The target is an HTH cro/C1-type domain-containing protein.

Target sequence: MMNIIIQRAIDIAGSQKKLADLCGVAQPTVWRWLHGGGIDARYVMKIVSATNGKLKPADIRPDLAQLLEANNTVA

Starting antibody Fv, numbered sequentially along each chain: VH: EVQLVESGGGLVQPGGSLRLSCATSGFTFEDYAMSWVRQPPGKALEWLGFIGNKEDFGTTEYSASVKGRFSISRDNSQSILYLQMNTLRAEDSATYYCARSRGDYDIHAYWGQGTSVTVSS VL: DIVMTQSPSSLAVSAGEKVTMSCKSSQSFGEDKYAYLAIAWYQQKPGQSPKLLIYWLSERHSGVPDRFTGSGSGTDFTLTINGVQAEDLAVYYCKQYYGRSTFGGGTKLELK

In silico complex, binder last:
């Protein structure tokens, strides 16, 4: 089952390889994110930056939404 | 110009098999995810599945209605998409469309004209 | 699989009128304020193949007139045509693509 938020991030970045480059990971890591492999919290802000803020931290890791909202307000 | 042309449709008996082809041109085929969608006469569209692009390693996904009976494959060297349909039933009668994504996703930006499949005893 | 229910099944309007049609999903896709909505809309004119209108809920595909807008949240999604024109005679389908894609049953738009 594909991760829809990563599909969106890939669409914005242009390809899995381009998203991987922007996040400082290998392309197979993005493939695993897309295909249900989970996303380590340390990459959340890199994905946000790679999408120029179109995606928000809580979009990528909604299970961390309370923590993310308590510490960050994104305009 | 982007072109998608389906072929291989026809009349088949229940329990039979068909292989549909989708010949493509006007774009770099291996860069795009491809999908199959069908439409029974006078009915709604039904998504059947997709196959990812080369970067996605050709990952496939199928609807529950056809999983185990249908198989999607692609030949990137010839720019052809295939749908292998096995164990056909009357409810599989439809116009079958191939579609090209916007990229490696299931957003159908370009569609073929369709090929008709009739499953009848 | 997620069922997409469209309403009405058909409607007839005069040219220039505003049209709104509904698409409702059988399941929530997660918390509404944090999920991106993988909702697309397709137009199928009589005798033609479908065409993409809207993707990611509200983004218009290249060449789609701005009279077409997509919106919604939660399980409720809408396509709006602001000032219907004669060429808009078609069946409109919504589709979700969160996992295995599913189409709605369609809304047939007719002109009076």
């Amino acid at each position: 089952m594909m991760n829809i938020i990563i599909q969106r991030a890939i669409d914005i970045a242009g390809s899995q390889k381009k998203l991987a480059d922007l996040c400082g990971v290998a392309q197979p890591t993005v493939w695993r994110w897309l295909h249900g492999g989970g996303i380590d919290a340390r990459y959340v802000m890199k994905i946000v930056s790679a999408t120029n803020g179109k995606l928000k931290p809580a979009d990528i890791r909604p299970d961390l939404a309370q923590l993310l909202e308590a510490n960050n307000t994104v305009a | 110009e982007v072109q998608l042309v389906e072929s291989g449709g026809g009349l088949v008996q229940p329990g039979g098999s068909l292989r549909l082809s989708c010949a493509t041109s006007g774009f770099t085929f291996e860069d795009y995810a491809m999908s199959w969608v069908r439409q029974p006469p006078g009915k709604a569209l039904e998504w059947l599945g997709f196959i990812g692009n080369k970067e996605d390693f050709g990952t496939t996904e199928y609807s529950a209605s056809v999983k185990g009976r249908f198989s999607i494959s692609r030949d990137n060297s010839q720019s052809i998409l295939y749908l292998q349909m096995n164990t056909l039933r009357a409810e599989d009668s439809a116009t079958y469309y191939c579609a090209r994504s916007r990229g490696d996703y299931d957003i159908h930006a370009y569609w073929g004209q369709g090929t008709s499949v009739t499953v009848s005893s | 699989d997620i069922v997409m229910t469209q309403s009405p099944s058909s409607l007839a309007v005069s040219a220039g009128e505003k049209v709104t049609m509904s698409c409702k999903s059988s399941q929530s896709f997660g918390e509404d304020k944090y999920a991106y909505l993988a909702i697309a809309w397709y137009q199928q004119k009589p005798g033609q193949s479908p065409k993409l209108l809207i993707y990611w809920l509200s983004e218009r595909h290249s060449g789609v007139p701005d009279r077409f807008t997509g919106s919604g949240s939660g399980t409720d999604f809408t396509l709006t045509i602001n000032g219907v024109q004669a060429e808009d005679l078609a069946v409109y389908y919504c589709k979700q693509y969160y996992g295995r894609s599913t189409f709605g049953g369609g809304t047939k738009l007719e002109l009076k």

All structures and binding outcomes here are computational estimates, and none has been measured.

## Variant 1

Can light-chain E59D out-bind the starting design?

Result: No, it is predicted to fall short. Glu59, in CDR-L2, forms a salt bridge with target Arg8. Aspartate keeps the charge but may lack the reach in this setting, although the variant's placement is uncertain.

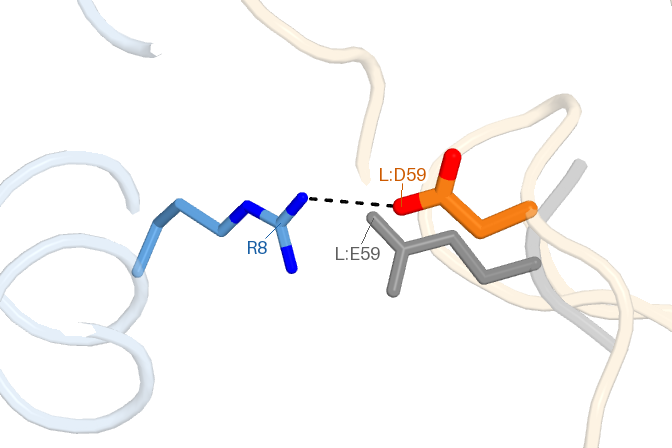
Light-chain E59D beside Arg8, with the old side chain gray, the new one orange and target residues blue. Throughout, dashed lines are the polar contacts of just the one model drawn; the text goes by what most predictions agree on, which may be fewer bonds.

## Variant 2

Imagine the working design, still the starting sequence, with heavy-chain E55M. How would its affinity compare?

Result: Much lower predicted affinity. Glu55, in CDR-H2, hydrogen-bonds to the backbone of target Gln16 and Lys17. Methionine lacks the carboxylate, which probably explains the loss, but no reliable complex emerges.

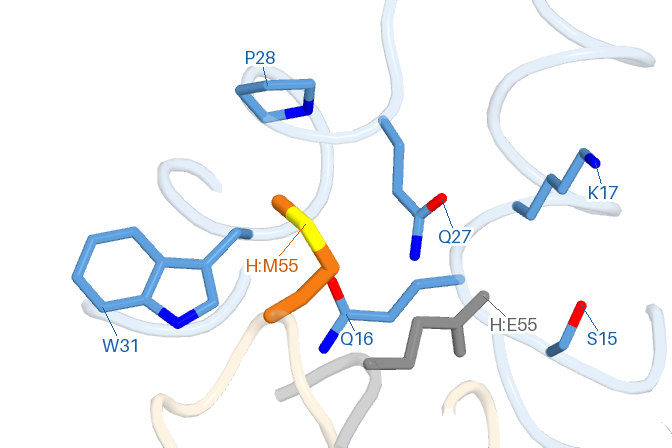
Heavy-chain E55M near target Gln16, Lys17 and Gln27.

## Variant 3

Does light-chain W56D leave binding better or worse?

Result: Far worse, by prediction. Trp56, in CDR-L2, lies against target Ile4, Gln7 and Arg8 and hydrogen-bonds to Asp11. The new geometry is unresolved, but aspartate presumably sacrifices that broad cover and brings negative charge near Asp11.

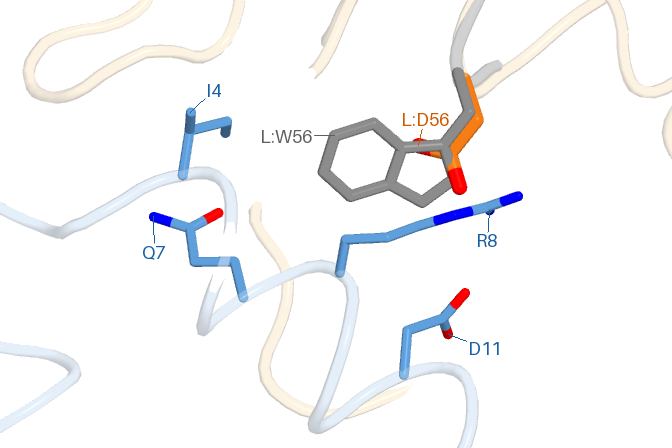
Light-chain W56D overlaid on the earlier pose, with target Ile4, Gln7, Arg8 and Asp11.

## Variant 4

Can heavy-chain D56P with light-chain Y98L beat the working design?

Result: No, it is predicted to fall far short. Asp56 hydrogen-bonds to target Gln16, Trp31 and His35, which proline's side chain cannot do. Tyr98, in CDR-L3, touches target Ile4. With no dependable pose, either swap could be responsible.

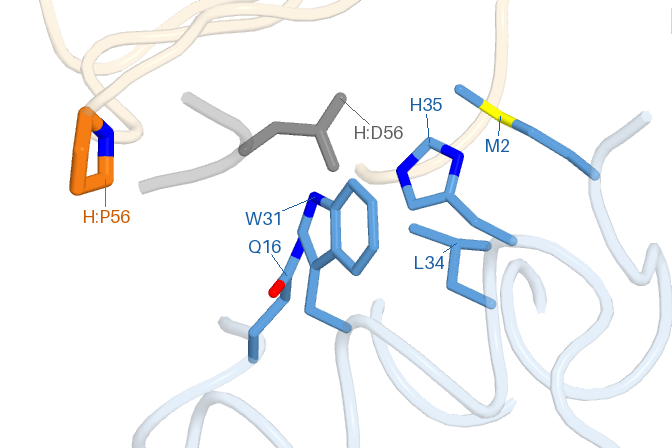
Heavy-chain D56P overlaid on the earlier pose, near target Gln16, Trp31 and His35.

## Variant 5

How would affinity change with light-chain E31I and W56Q?

Result: Much lower computed affinity. Glu31 has no lasting target contact, so losing Trp56's ring against the target helix is the likelier cause. The variant's binding mode is unclear.

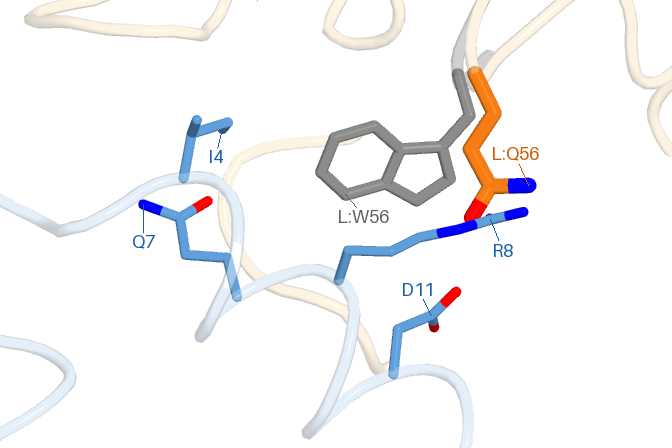
Light-chain W56Q overlaid on the earlier pose, with target Ile4, Gln7, Arg8 and Asp11.

## Variant 6

Is binding better or worse with heavy-chain E55H and light-chain E59Q?

Result: Far worse in the model. The swaps remove the carboxylates that meet the target's Gln16–Lys17 backbone and Arg8, respectively. Both losses could matter, and the complex is too uncertain to say more.

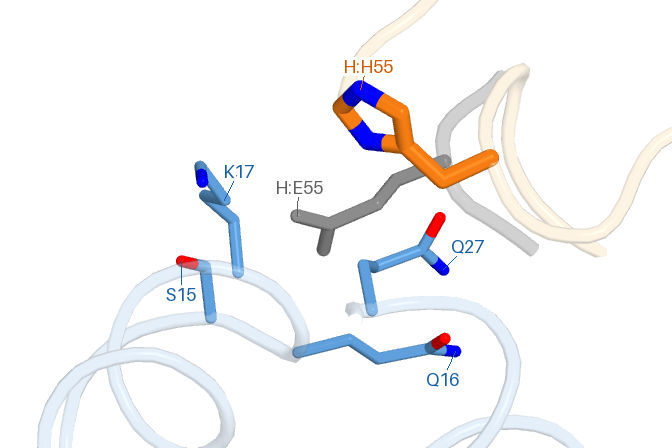
Heavy-chain E55H overlaid on the earlier pose, near target Gln16, Lys17 and Gln27.

## Variant 7

Can heavy-chain D56S with light-chain Y97V out-bind the working design?

Result: No, it is expected to trail badly. Tyr97 only grazes target Ile4 and Gln7. Suspicion falls on serine, probably too short to replace Asp56's hydrogen bonds, though no trustworthy pose confirms this.

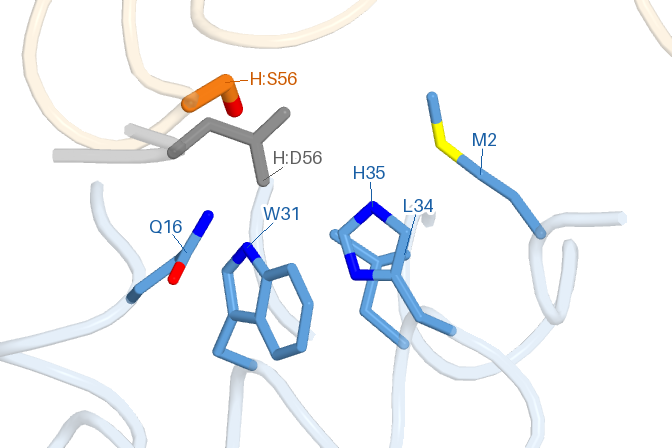
Heavy-chain D56S near target Gln16, Trp31 and His35.

## Variant 8

Suppose only heavy-chain Y105P is introduced. How would affinity compare?

Result: Lower predicted affinity. Tyr105, in CDR-H3, rests against target Gln7, Ile10 and Asp11 and hydrogen-bonds to Gln7's backbone. Proline restricts the binder's backbone and may distort the loop, but its position is uncertain.

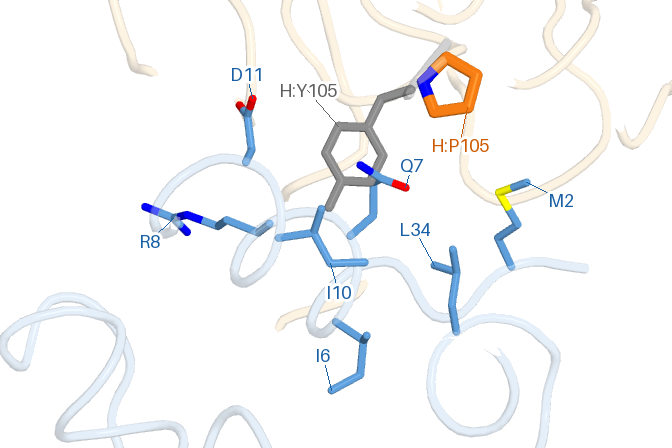
Heavy-chain Y105P near target Gln7, Ile10 and Asp11.

## Variant 9

Do heavy-chain D104G and light-chain Y97I help or hurt binding?

Result: Neither; predicted binding looks about equal. Gly104 gives up Asp104's faint contact with target Ile10 and Gln16, while Ile97 settles against Ile4, which tyrosine only brushed. Neither original side chain seems essential. The working design stays unchanged.

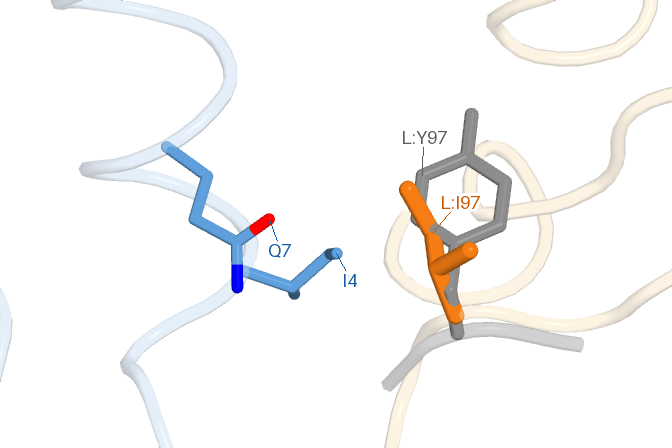
Light-chain Y97I near target Ile4 and Gln7.

## Variant 10

Can heavy-chain D56P with light-chain K33R outdo the working design?

Result: No, it is computed to fall far behind. Lys33 scarcely reaches target Asp59, and arginine keeps its charge. The pose is unresolved, but losing heavy-chain Asp56's hydrogen bonds again seems the likelier cause.

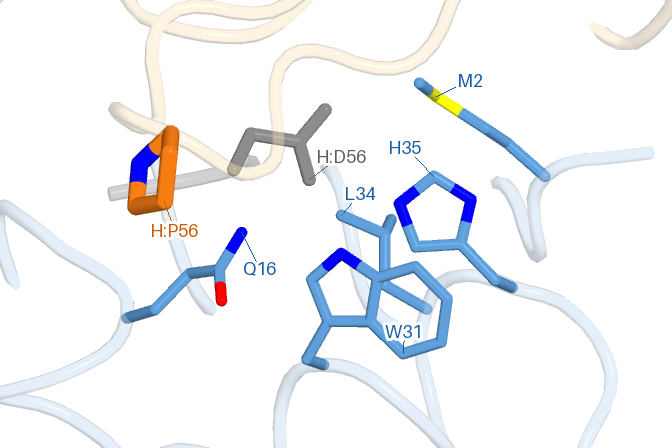
Heavy-chain D56P overlaid on the earlier pose, beside target Gln16, Trp31 and His35.

## Variant 11

What would heavy-chain E55S and D56L together do to affinity?

Result: Much lower modelled affinity. CDR-H2 loses the neighboring carboxylates that engage target Gln16, Lys17, Trp31 and His35. A short serine and a nonpolar leucine probably cannot replace them, and the variant finds no convincing placement.

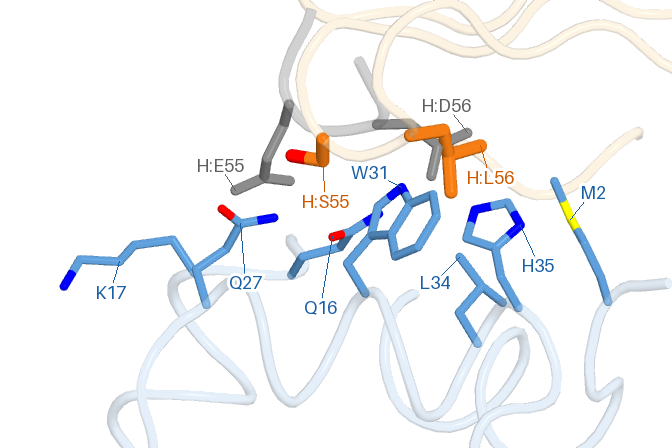
Heavy-chain E55S and D56L overlaid on the earlier pose, near target Gln16, Lys17, Trp31 and His35.

## Variant 12

Do heavy-chain G103V and Y105I leave binding better or worse?

Result: Better, by prediction. Val103 nestles against target Asp11 and Gly14, where glycine made no stable contact. Ile105 retains only tyrosine's packing against Gln7. Elsewhere, heavy-chain Phe50 leaves target Met2, Glu55 loses its backbone hydrogen bond to Gln27, and Asp56 loses its bond to Gln16. Valine's added packing may outweigh these losses, but neither swap is tested alone. Both enter the working design.

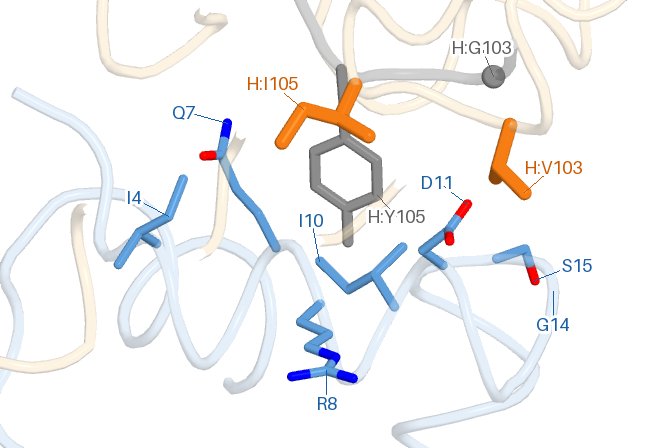
Heavy-chain G103V and Y105I near target Gln7, Asp11 and Gly14.

## Variant 13

Can heavy-chain I105V out-bind the updated working design?

Result: No, it is predicted to tie. Valine keeps isoleucine's contact with target Gln7 and also touches Asp11, suggesting that either branched side chain suffices. Ile105 stays.

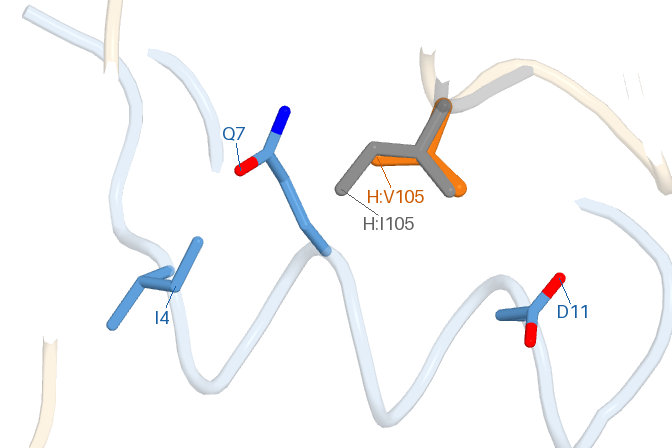
Heavy-chain I105V near target Gln7 and Asp11.

## Variant 14

Imagine the working design with heavy-chain D56E. How would its affinity compare?

Result: Higher predicted affinity. Asp56 now hydrogen-bonds to target Trp31 and His35, whereas glutamate bonds to Gln16 and His35. Unlike proline, serine or leucine, it preserves the carboxylate, and its extra carbon may allow better geometry. The swap is kept.

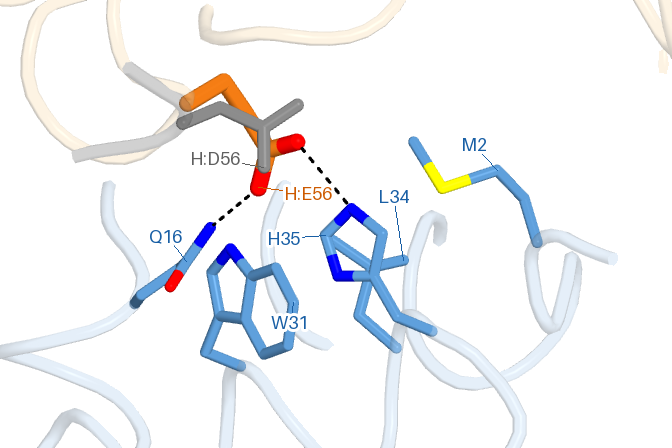
Heavy-chain D56E near target Gln16, Trp31 and His35.

## Variant 15

Is binding better or worse with heavy-chain D104S and light-chain E59D?

Result: Better in the model. Asp104 skims target Ile10 and Gln16, and serine skims only Ile10. Light-chain Glu59 by now forms salt bridges with target Arg8 and Lys54, and aspartate keeps both. These contacts do not explain the gain. E59D alone lowered the starting design's predicted binding, so its effect may depend on context, or D104S may compensate. Both swaps are carried forward.

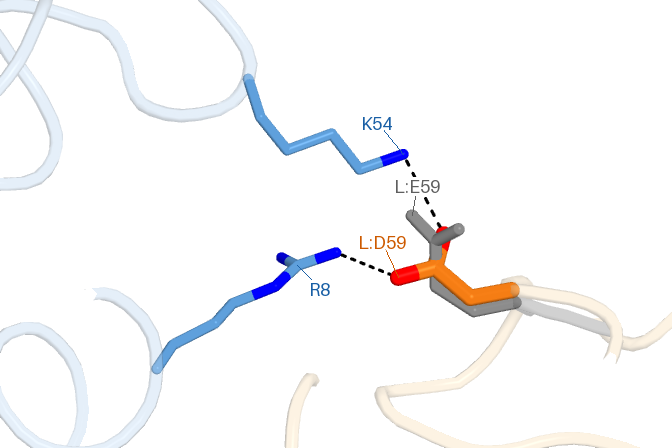
Light-chain E59D beside target Arg8 and Lys54.

## Variant 16

Can light-chain D32E beat the working design?

Result: No, the prediction is a tie. Neither acid makes lasting contact with the target from this CDR-L1 position, so the extra length probably goes unused. Asp32 remains.

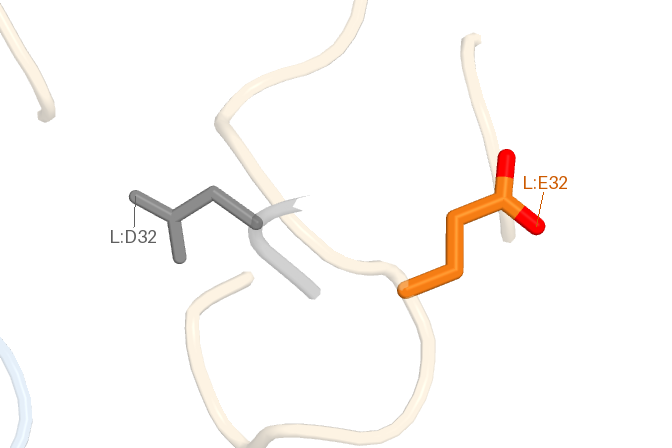
Light-chain D32E, with the old binder overlaid on the new pose and no target residue close enough to draw.

## Variant 17

How would affinity compare with light-chain L37R and Y98G?

Result: Lower expected affinity. Leu37 lightly touches target Ile5 and Arg8, and arginine puts a like charge beside Arg8. Gly98 loses most of tyrosine's contact with target Ile4. Repulsion and lost packing could both contribute, and the pair is dropped.

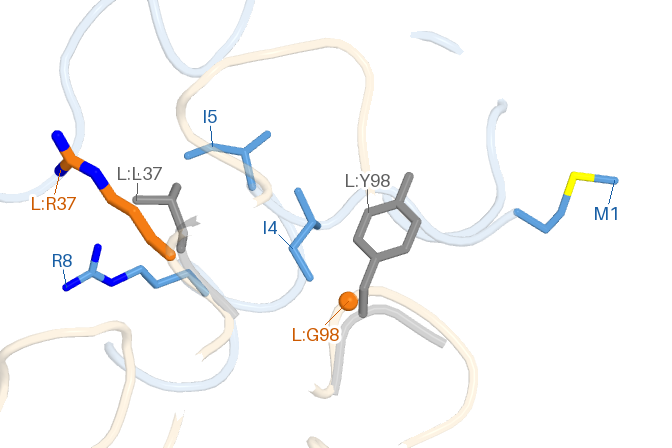
Light-chain L37R and Y98G near target Ile4, Ile5 and Arg8.

## What the target wants

The best design comes from variant 15 and carries heavy-chain D56E, G103V, D104S and Y105I plus light-chain E59D. Its interface is confidently modelled, and its predicted binding is far better than the start's.

Final sequence: VH: EVQLVESGGGLVQPGGSLRLSCATSGFTFEDYAMSWVRQPPGKALEWLGFIGNKEEFGTTEYSASVKGRFSISRDNSQSILYLQMNTLRAEDSATYYCARSRVSIDIHAYWGQGTSVTVSS VL: DIVMTQSPSSLAVSAGEKVTMSCKSSQSFGEDKYAYLAIAWYQQKPGQSPKLLIYWLSDRHSGVPDRFTGSGSGTDFTLTINGVQAEDLAVYYCKQYYGRSTFGGGTKLELK

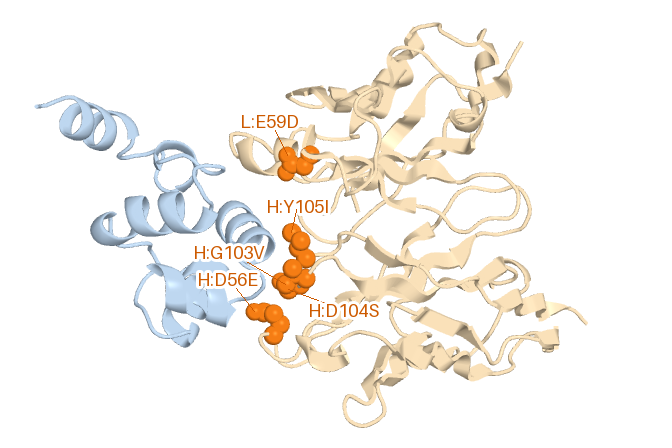
The final complex, with the target pale blue, the binder pale orange and side chains that differ from the start as orange spheres.

On the heavy chain, the predictions favor glutamates at 55 and 56, meeting the target's Gln16–Lys17 backbone and the side chains of Gln16 and His35. They also favor Arg102 paired with target Asp11, and compact branched side chains at 103 and 105 against Asp11, Gly14 and Gln7.

On the light chain, they favor Trp56 spanning the target helix from Ile4 to Asp11, with Tyr34, Ala38 and Tyr98 also surrounding Ile4, and an acid at 59 facing Arg8 and Lys54.

They argue against removing the CDR-H2 acids, replacing light-chain Trp56 with a smaller polar residue, and putting proline at heavy-chain 105. On evidence from paired swaps only, they also discourage positive charge beside target Arg8 and stripping cover from target Ile4.